The target is a bacterial BON domain-containing protein.

Target sequence: MMRTDAELKADLMERIDSLPSINKADIEVFVDHGEVTLNGHVDTYQTRFQVERTARRVQGMRALQIKIKPTETIHKRGSR

Starting nanobody, numbered sequentially along the chain: QVQLVESGGGLVQAGGSLRLSCAASGATFKPNLWTWFRQAPGKEREFVAAVDWGEDSITYLPSVKGRFTISRDNAKNTVYLQMSSLKPEDTAVYYCGGGEYSGGRVRIGKFYWGQGTQVTVSS

This is the structural model for those sequences.
Amino acid sequence: MMRTDAELKADLMERIDSLPSINKADIEVFVDHGEVTLNGHVDTYQTRFQVERTARRVQGMRALQIKIKPTETIHKRGSR
Amino acid sequence: QVQLVESGGGLVQAGGSLRLSCAASGATFKPNLWTWFRQAPGKEREFVAAVDWGEDSITYLPSVKGRFTISRDNAKNTVYLQMSSLKPEDTAVYYCGGGEYSGGRVRIGKFYWGQGTQVTVSS
């Protein structure tokens, strides 16, 4: 059963906007013929994980691509 | 500040009609994606209808298709939901949502929701 891009946009916006800590995020939702891309930045890895899980629960997407980058600092040992 | 204000809810007999309105405030906020969701007692919010650019971009929840009509008046910055052949299962708080998108993208934080209007359909 096919959902329109308008319906997918609305459902994604409703679900993502209700997440805690989302007010510090800069996320764009792009939908084209049922193919969804989430792009932007969030403050933590936990917020990225929450957004991804929430988006994956939406039914009717033909594809989902997550291009969200957390901005929190990560220290790695070694040459860094 | 952007505000969306719903109106037109109320108590109606089964088989009756109501027209919901949702007006966006602010001279610079002109949504090009409008949606209606509803929430019945004890249930999650449910998608009802959406409209974006062009008439080809209108979508309805299957159980309301043919009974509800979404429309907009760009001059009044307002979206409507004309509801007919109402059933008790349509009882819910109805929420409008709206946002501007650019380049085919909708930003979190630039999509706004109203506070809701109660619709009660008695048998």

All structures and binding outcomes here are computed predictions, not experimental measurements.

## Mutant 1: D56G

The predicted binding outlook for D56G is neutral. Neither aspartate nor glycine at this CDR2 position makes a lasting contact with the target, so there is little to gain or lose. The starting design remains the template, the best design so far and the base for the next mutant.

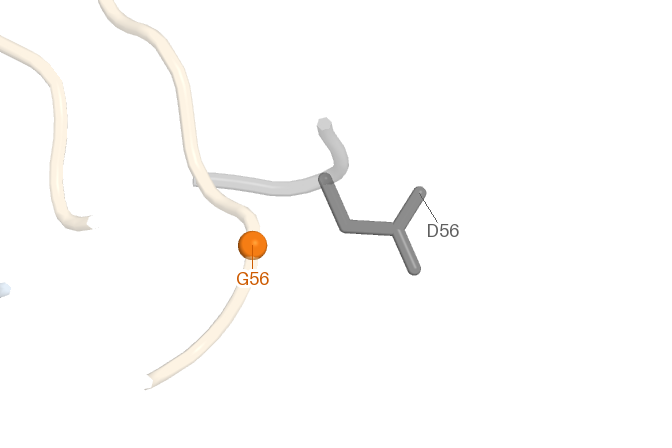
D56G, with the old binder overlaid on the new pose, old side chain gray and new orange; target residues, blue elsewhere, are too distant to be drawn. Throughout, dashed lines are the polar contacts of just the one model drawn; the text counts only contacts that most of the models share.

## Mutant 2: I108L

In silico, I108L should leave affinity about the same. In CDR3, I108 rests against target M13, I16 and I27 and forms a backbone hydrogen bond with I27. Leucine preserves all of this and also reaches target D17 and I22. This largely hydrophobic patch seems to accept either isomer, and the template is unchanged.

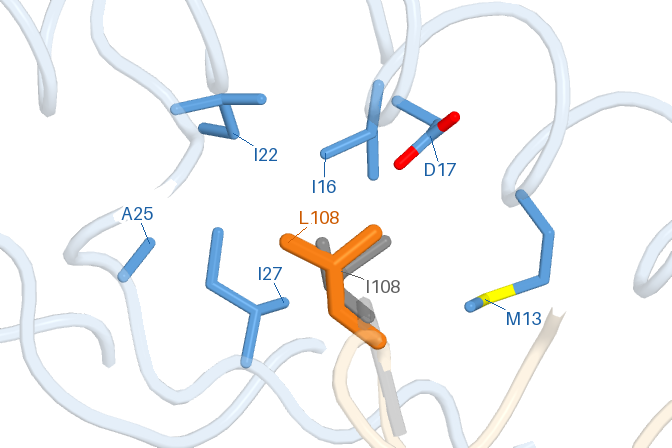
I108L beside target M13, I16, D17, I22 and I27.

## Mutant 3: L33P

Carrying L33P, the modelled complex appears less stable than the template. L33, in CDR1, lies against target K9, whereas the proline mutant has no reliable placement on the target. Proline shortens the side chain and restricts the backbone, and either could be responsible. Leucine stays.

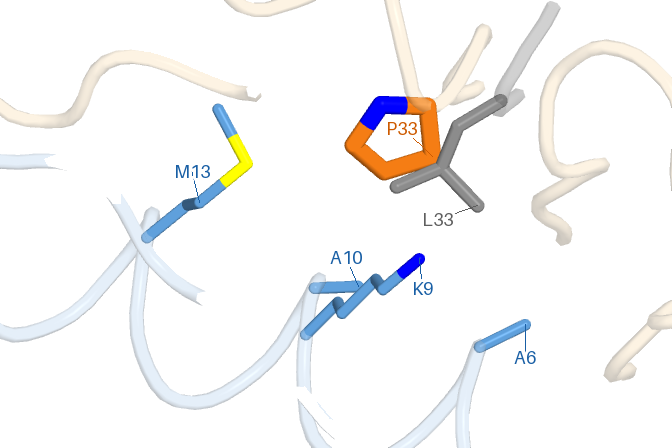
L33P near target A6, K9, A10 and M13.

## Mutant 4: L33F/G104N/R105I

It would seem that L33F/G104N/R105I leaves predicted affinity where it was. F33 extends the contact from target K9 to A6 and A10, and binder Y101 gains a hydrogen bond to K9. In CDR3, where G104 only grazed the target, N104 meets F30 and forms a backbone hydrogen bond with V31. I105 still touches target E28 and F30 but lacks arginine's salt bridge to E28. Gains and losses may cancel, and the set is not adopted.

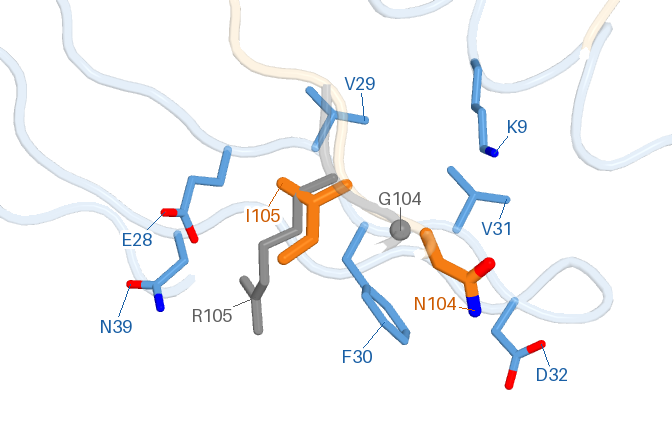
G104N and R105I along target E28, V29, F30 and V31.

## Mutant 5: A50G

Introducing A50G decreases predicted affinity. The methyl group of A50, in CDR2, touches A6 on the target helix, and without it the binder has no well-defined docking position. Losing a snug contact or loosening the backbone could explain this. Alanine is retained.

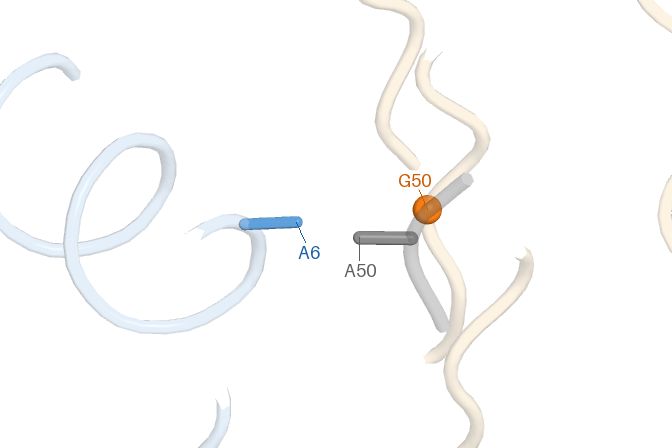
A50G opposite target A6.

## Mutant 6: F111L

With F111L in place, the binder is predicted to underperform the template. F111, in CDR3, leans on target M13, and aromatic rings generally pair well with methionine. The leucine mutant cannot be placed with confidence, which suggests that hydrophobicity alone is insufficient here. The template stands.

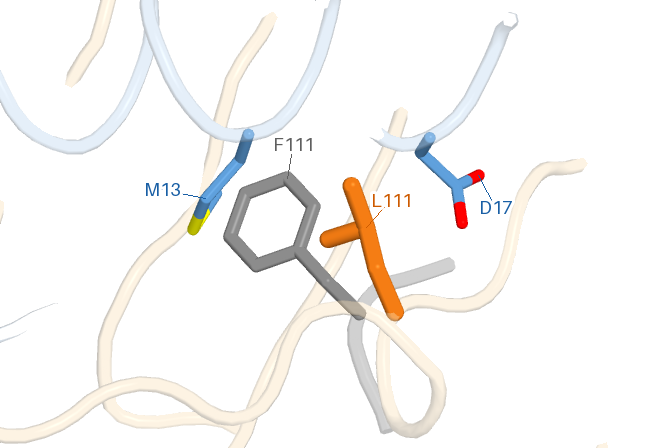
F111L near target M13 and D17.

## Mutant 7: L33F

For L33F alone, the predicted binding outlook is positive. Where leucine touches only target K9, the ring spreads across A6, K9 and A10, and binder Y101 also settles against K9. The small alanines probably leave room on the helix for a broad, flat side chain. The result also implies that G104N/R105I together offset this benefit in mutant 4. L33F enters the template.

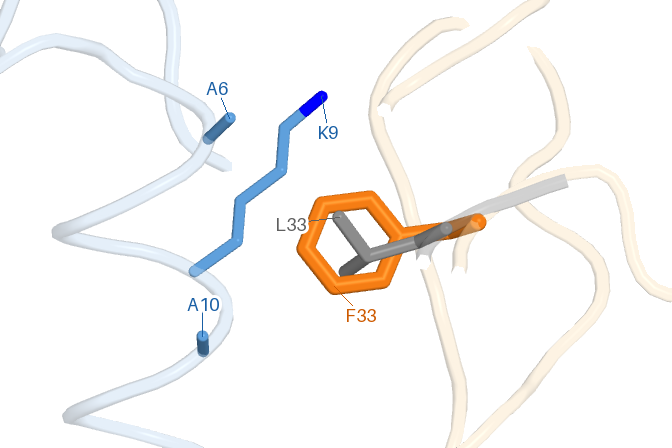
L33F against target A6, K9 and A10.

## Mutant 8: Y101S

In silico, Y101S should raise affinity substantially. In CDR3, tyrosine's nonpolar contact with target K9 gives way to a hydrogen bond from serine. Binder G104 also gains a backbone hydrogen bond to target V31, while binder E55 loses both a salt bridge to K9 and an unfavorable approach to target D5. A smaller, polar residue may let CDR3 sit better along the target strand. Y101S is carried forward.

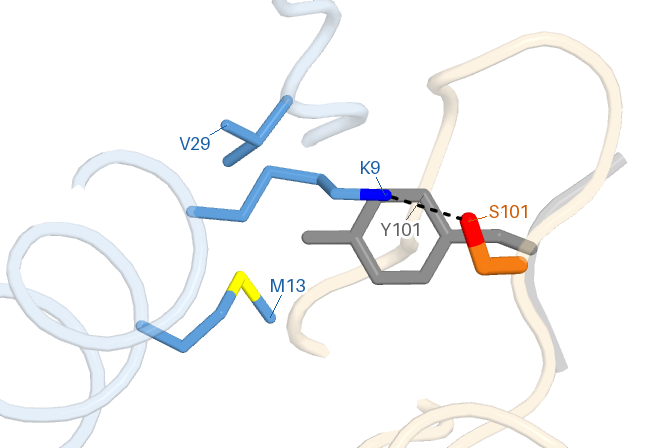
Y101S with target K9, M13 and V29.

## Mutant 9: D52Y/S101L/G103I

Carrying D52Y/S101L/G103I, the modelled complex appears far less stable than the template. In the template, D52 in CDR2 forms a salt bridge with target K9, S101 hydrogen-bonds to the same lysine, and G103 in CDR3 skims target F30. The mutant has no dependable bound arrangement. Replacing these polar partners of K9 with bulky groups is a plausible cause, but the three mutations cannot be separated. None is kept.

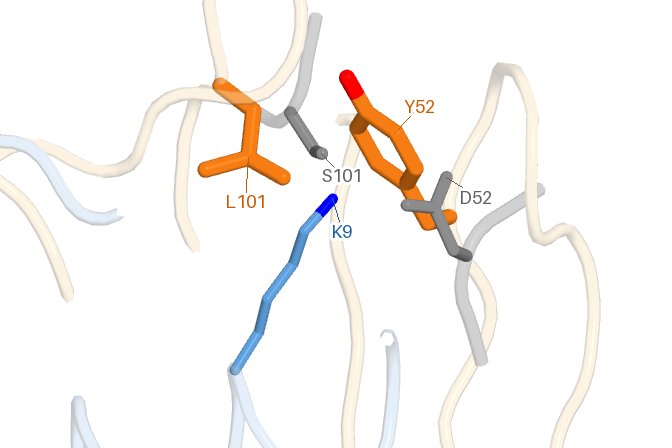
D52Y and S101L around target K9.

## Mutant 10: F33V

F33V would seem to leave predicted affinity much lower. Valine holds no steady contact where the ring covered target A6, K9 and A10. Hydrogen bonds from binder S101 to target K9 and from binder W113 to target D17 also disappear. Reach appears to matter here, since phenylalanine outperforms leucine while the shorter valine and proline both fare poorly. F33 stays.

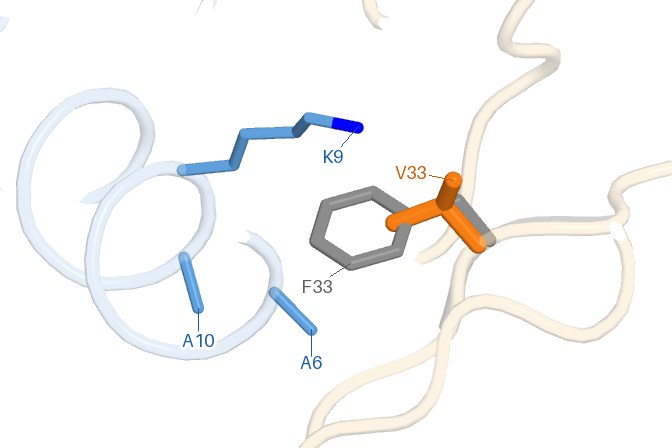
F33V facing target A6, K9 and A10.

## Mutant 11: S101D

Introducing S101D leaves predicted affinity essentially unchanged. The hydrogen bond to target K9 becomes a salt bridge, while binder W113 loses its hydrogen bond to target D17. A small polar side chain seems sufficient at 101, with no net reward for charge. The template keeps serine.

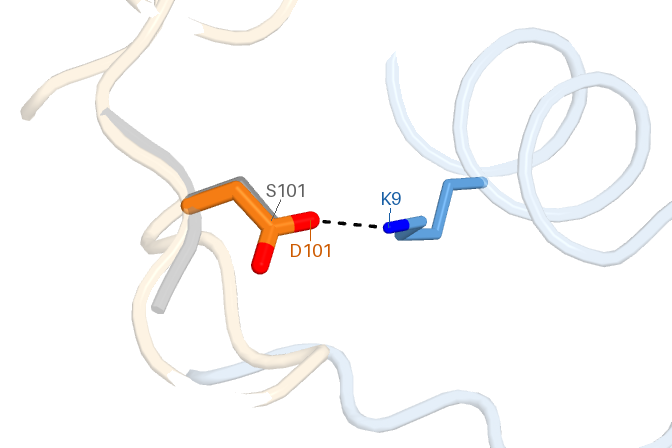
S101D beside target K9.

## Mutant 12: G103S

With G103S in place, the binder is expected to fall short of the template. Both residues merely brush target F30, but neighboring binder G104 loses its backbone hydrogen bond to target V31. Glycine may permit a loop shape that serine disfavors, so even a residue with little contact can matter. G103 remains.

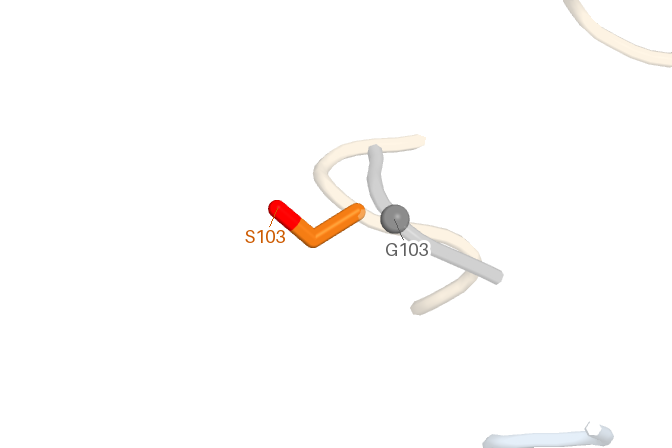
G103S, with no target residue near enough to be drawn.

## Mutant 13: G104W

The predicted binding outlook for G104W is strongly negative. Tryptophan keeps the backbone hydrogen bond to target V31 and adds contacts with F30 and D32, but binder A50 loses touch with target A6. The large ring may shift the binder on the helix, although the contacts do not fully explain so large a drop. The mutation is discarded.

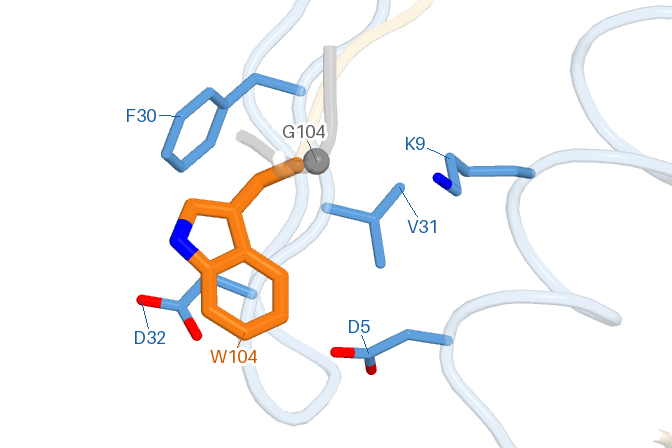
G104W among target D5, K9, F30, V31 and D32.

## Mutant 14: R105Y/R107G/I108V

In silico, R105Y/R107G/I108V should lower affinity sharply. In the template's CDR3, R105 and R107 form salt bridges with target E28 and D26 respectively, and I108 nestles among target M13, I16, I27 and V29. The mutant's position on the target is uncertain. It loses positive charge facing an acidic surface as well as some hydrophobic bulk, and either could contribute. The template is unchanged.

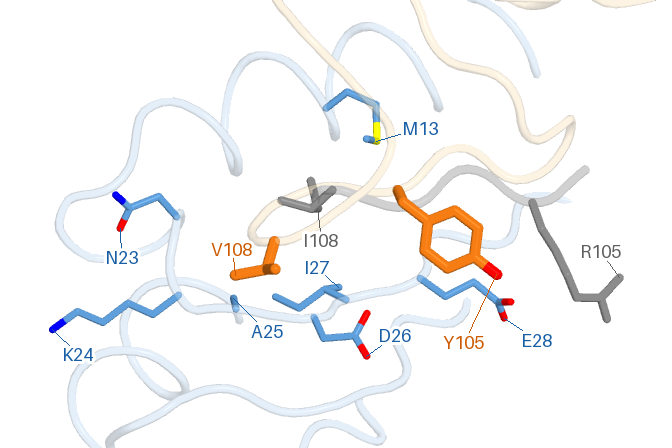
R105Y and I108V, overlaid on the template's pose, near target M13, D26, I27 and E28.

## Mutant 15: W53E/I108L/G109S

Carrying W53E/I108L/G109S, the modelled complex appears more stable than the template. In CDR2, W53 has no persistent target contact, whereas E53 forms a salt bridge with target K9. L108 trades side-chain contacts with target I27 and V29 for D17 and I22, keeping M13, I16 and the backbone bond to I27. CDR3 position 109 stays out of contact. Elsewhere, binder D52 now touches target A6, and the bond from binder W113 to target D17 is lost.

The new salt bridge is an appealing explanation, since I108L alone was neutral earlier, but no mutant isolates it. All three mutations join the template.

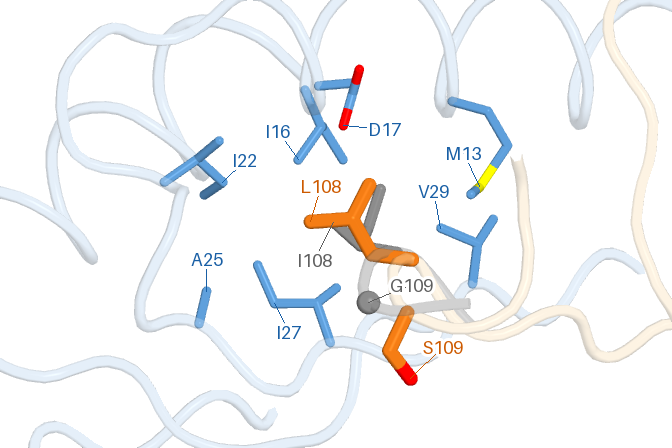
I108L and G109S near target M13, I16, D17, I22, I27 and V29.

## Mutant 16: F111L

On this template, F111L would seem to leave predicted affinity lower. Leucine keeps the contact with target M13 and adds D17, and binder W113 regains its hydrogen bond to D17. However, binder D52 parts from target A6, and binder G104 loses its backbone bond to target V31. Together with mutant 6, this suggests that the ring helps seat the binder as a whole. F111 is retained.

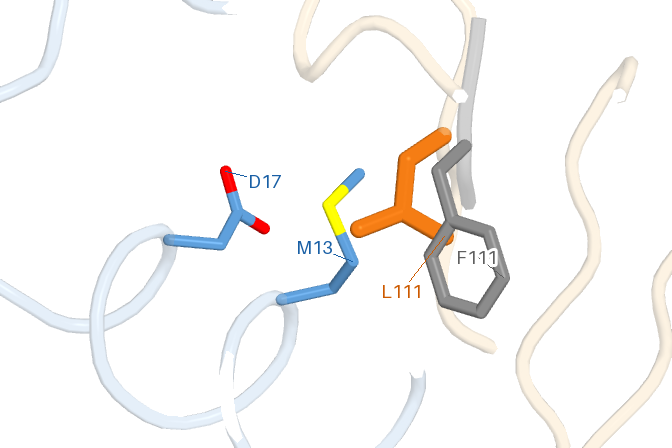
F111L alongside target M13 and D17.

## Mutant 17: V106N

Introducing V106N reduces predicted affinity. In CDR3, V106 lies against target K9 and M13 and forms a backbone hydrogen bond with target V29. Asparagine keeps these and adds a hydrogen bond to K9, while binder D52 loses contact with target A6. The new bond probably does not repay the cost of placing a polar amide against methionine and giving up a strand-favoring valine. V106 stays.

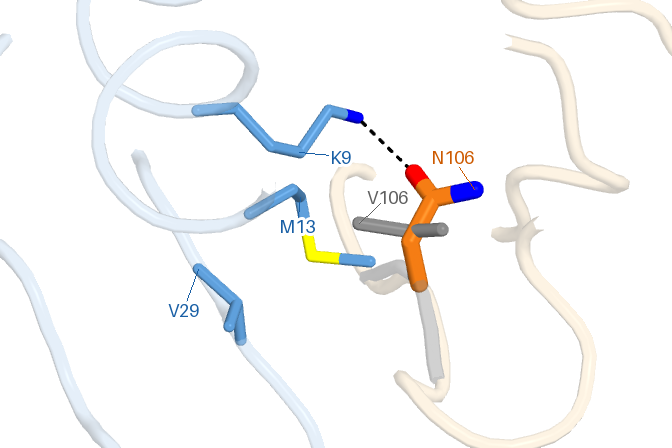
V106N with target K9, M13 and V29.

## What the target favors

The best design is mutant 15, which carries L33F/W53E/Y101S/I108L/G109S. It has a confidently modelled interface and is predicted to bind far better than the starting nanobody.

Final sequence: QVQLVESGGGLVQAGGSLRLSCAASGATFKPNFWTWFRQAPGKEREFVAAVDEGEDSITYLPSVKGRFTISRDNAKNTVYLQMSSLKPEDTAVYYCGGGESSGGRVRLSKFYWGQGTQVTVSS

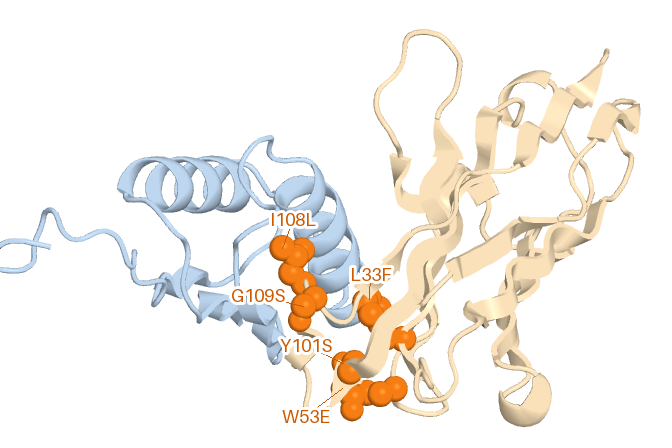
The final complex, with the target pale blue, the binder pale orange and side chains that differ from the start as orange spheres.

On the target helix, the predictions favor a broad ring at binder position 33 over A6, K9 and A10, alanine at 50, and small polar or acidic partners for K9, as binder D52, E53 and S101 provide. Target M13 suits hydrophobic company from the binder: valine at 106, leucine or isoleucine at 108, and phenylalanine at 111. Binder T35, F37, R45, F47, T59 and W113 complete this face, though they are never varied.

Along the target strand, the favored designs pair the CDR3 backbone at 104, 106 and 108 with target V31, V29 and I27. They also keep arginines at 105 and 107 opposite target E28 and D26, although neither is tested alone.

The predictions argue against short side chains at binder position 33, glycine at 50, tyrosine at 101, serine at 103, tryptophan at 104, asparagine at 106 and leucine at 111. Added contacts are not enough for this target, which appears to favor a binder that fits its helix and strand at the same time.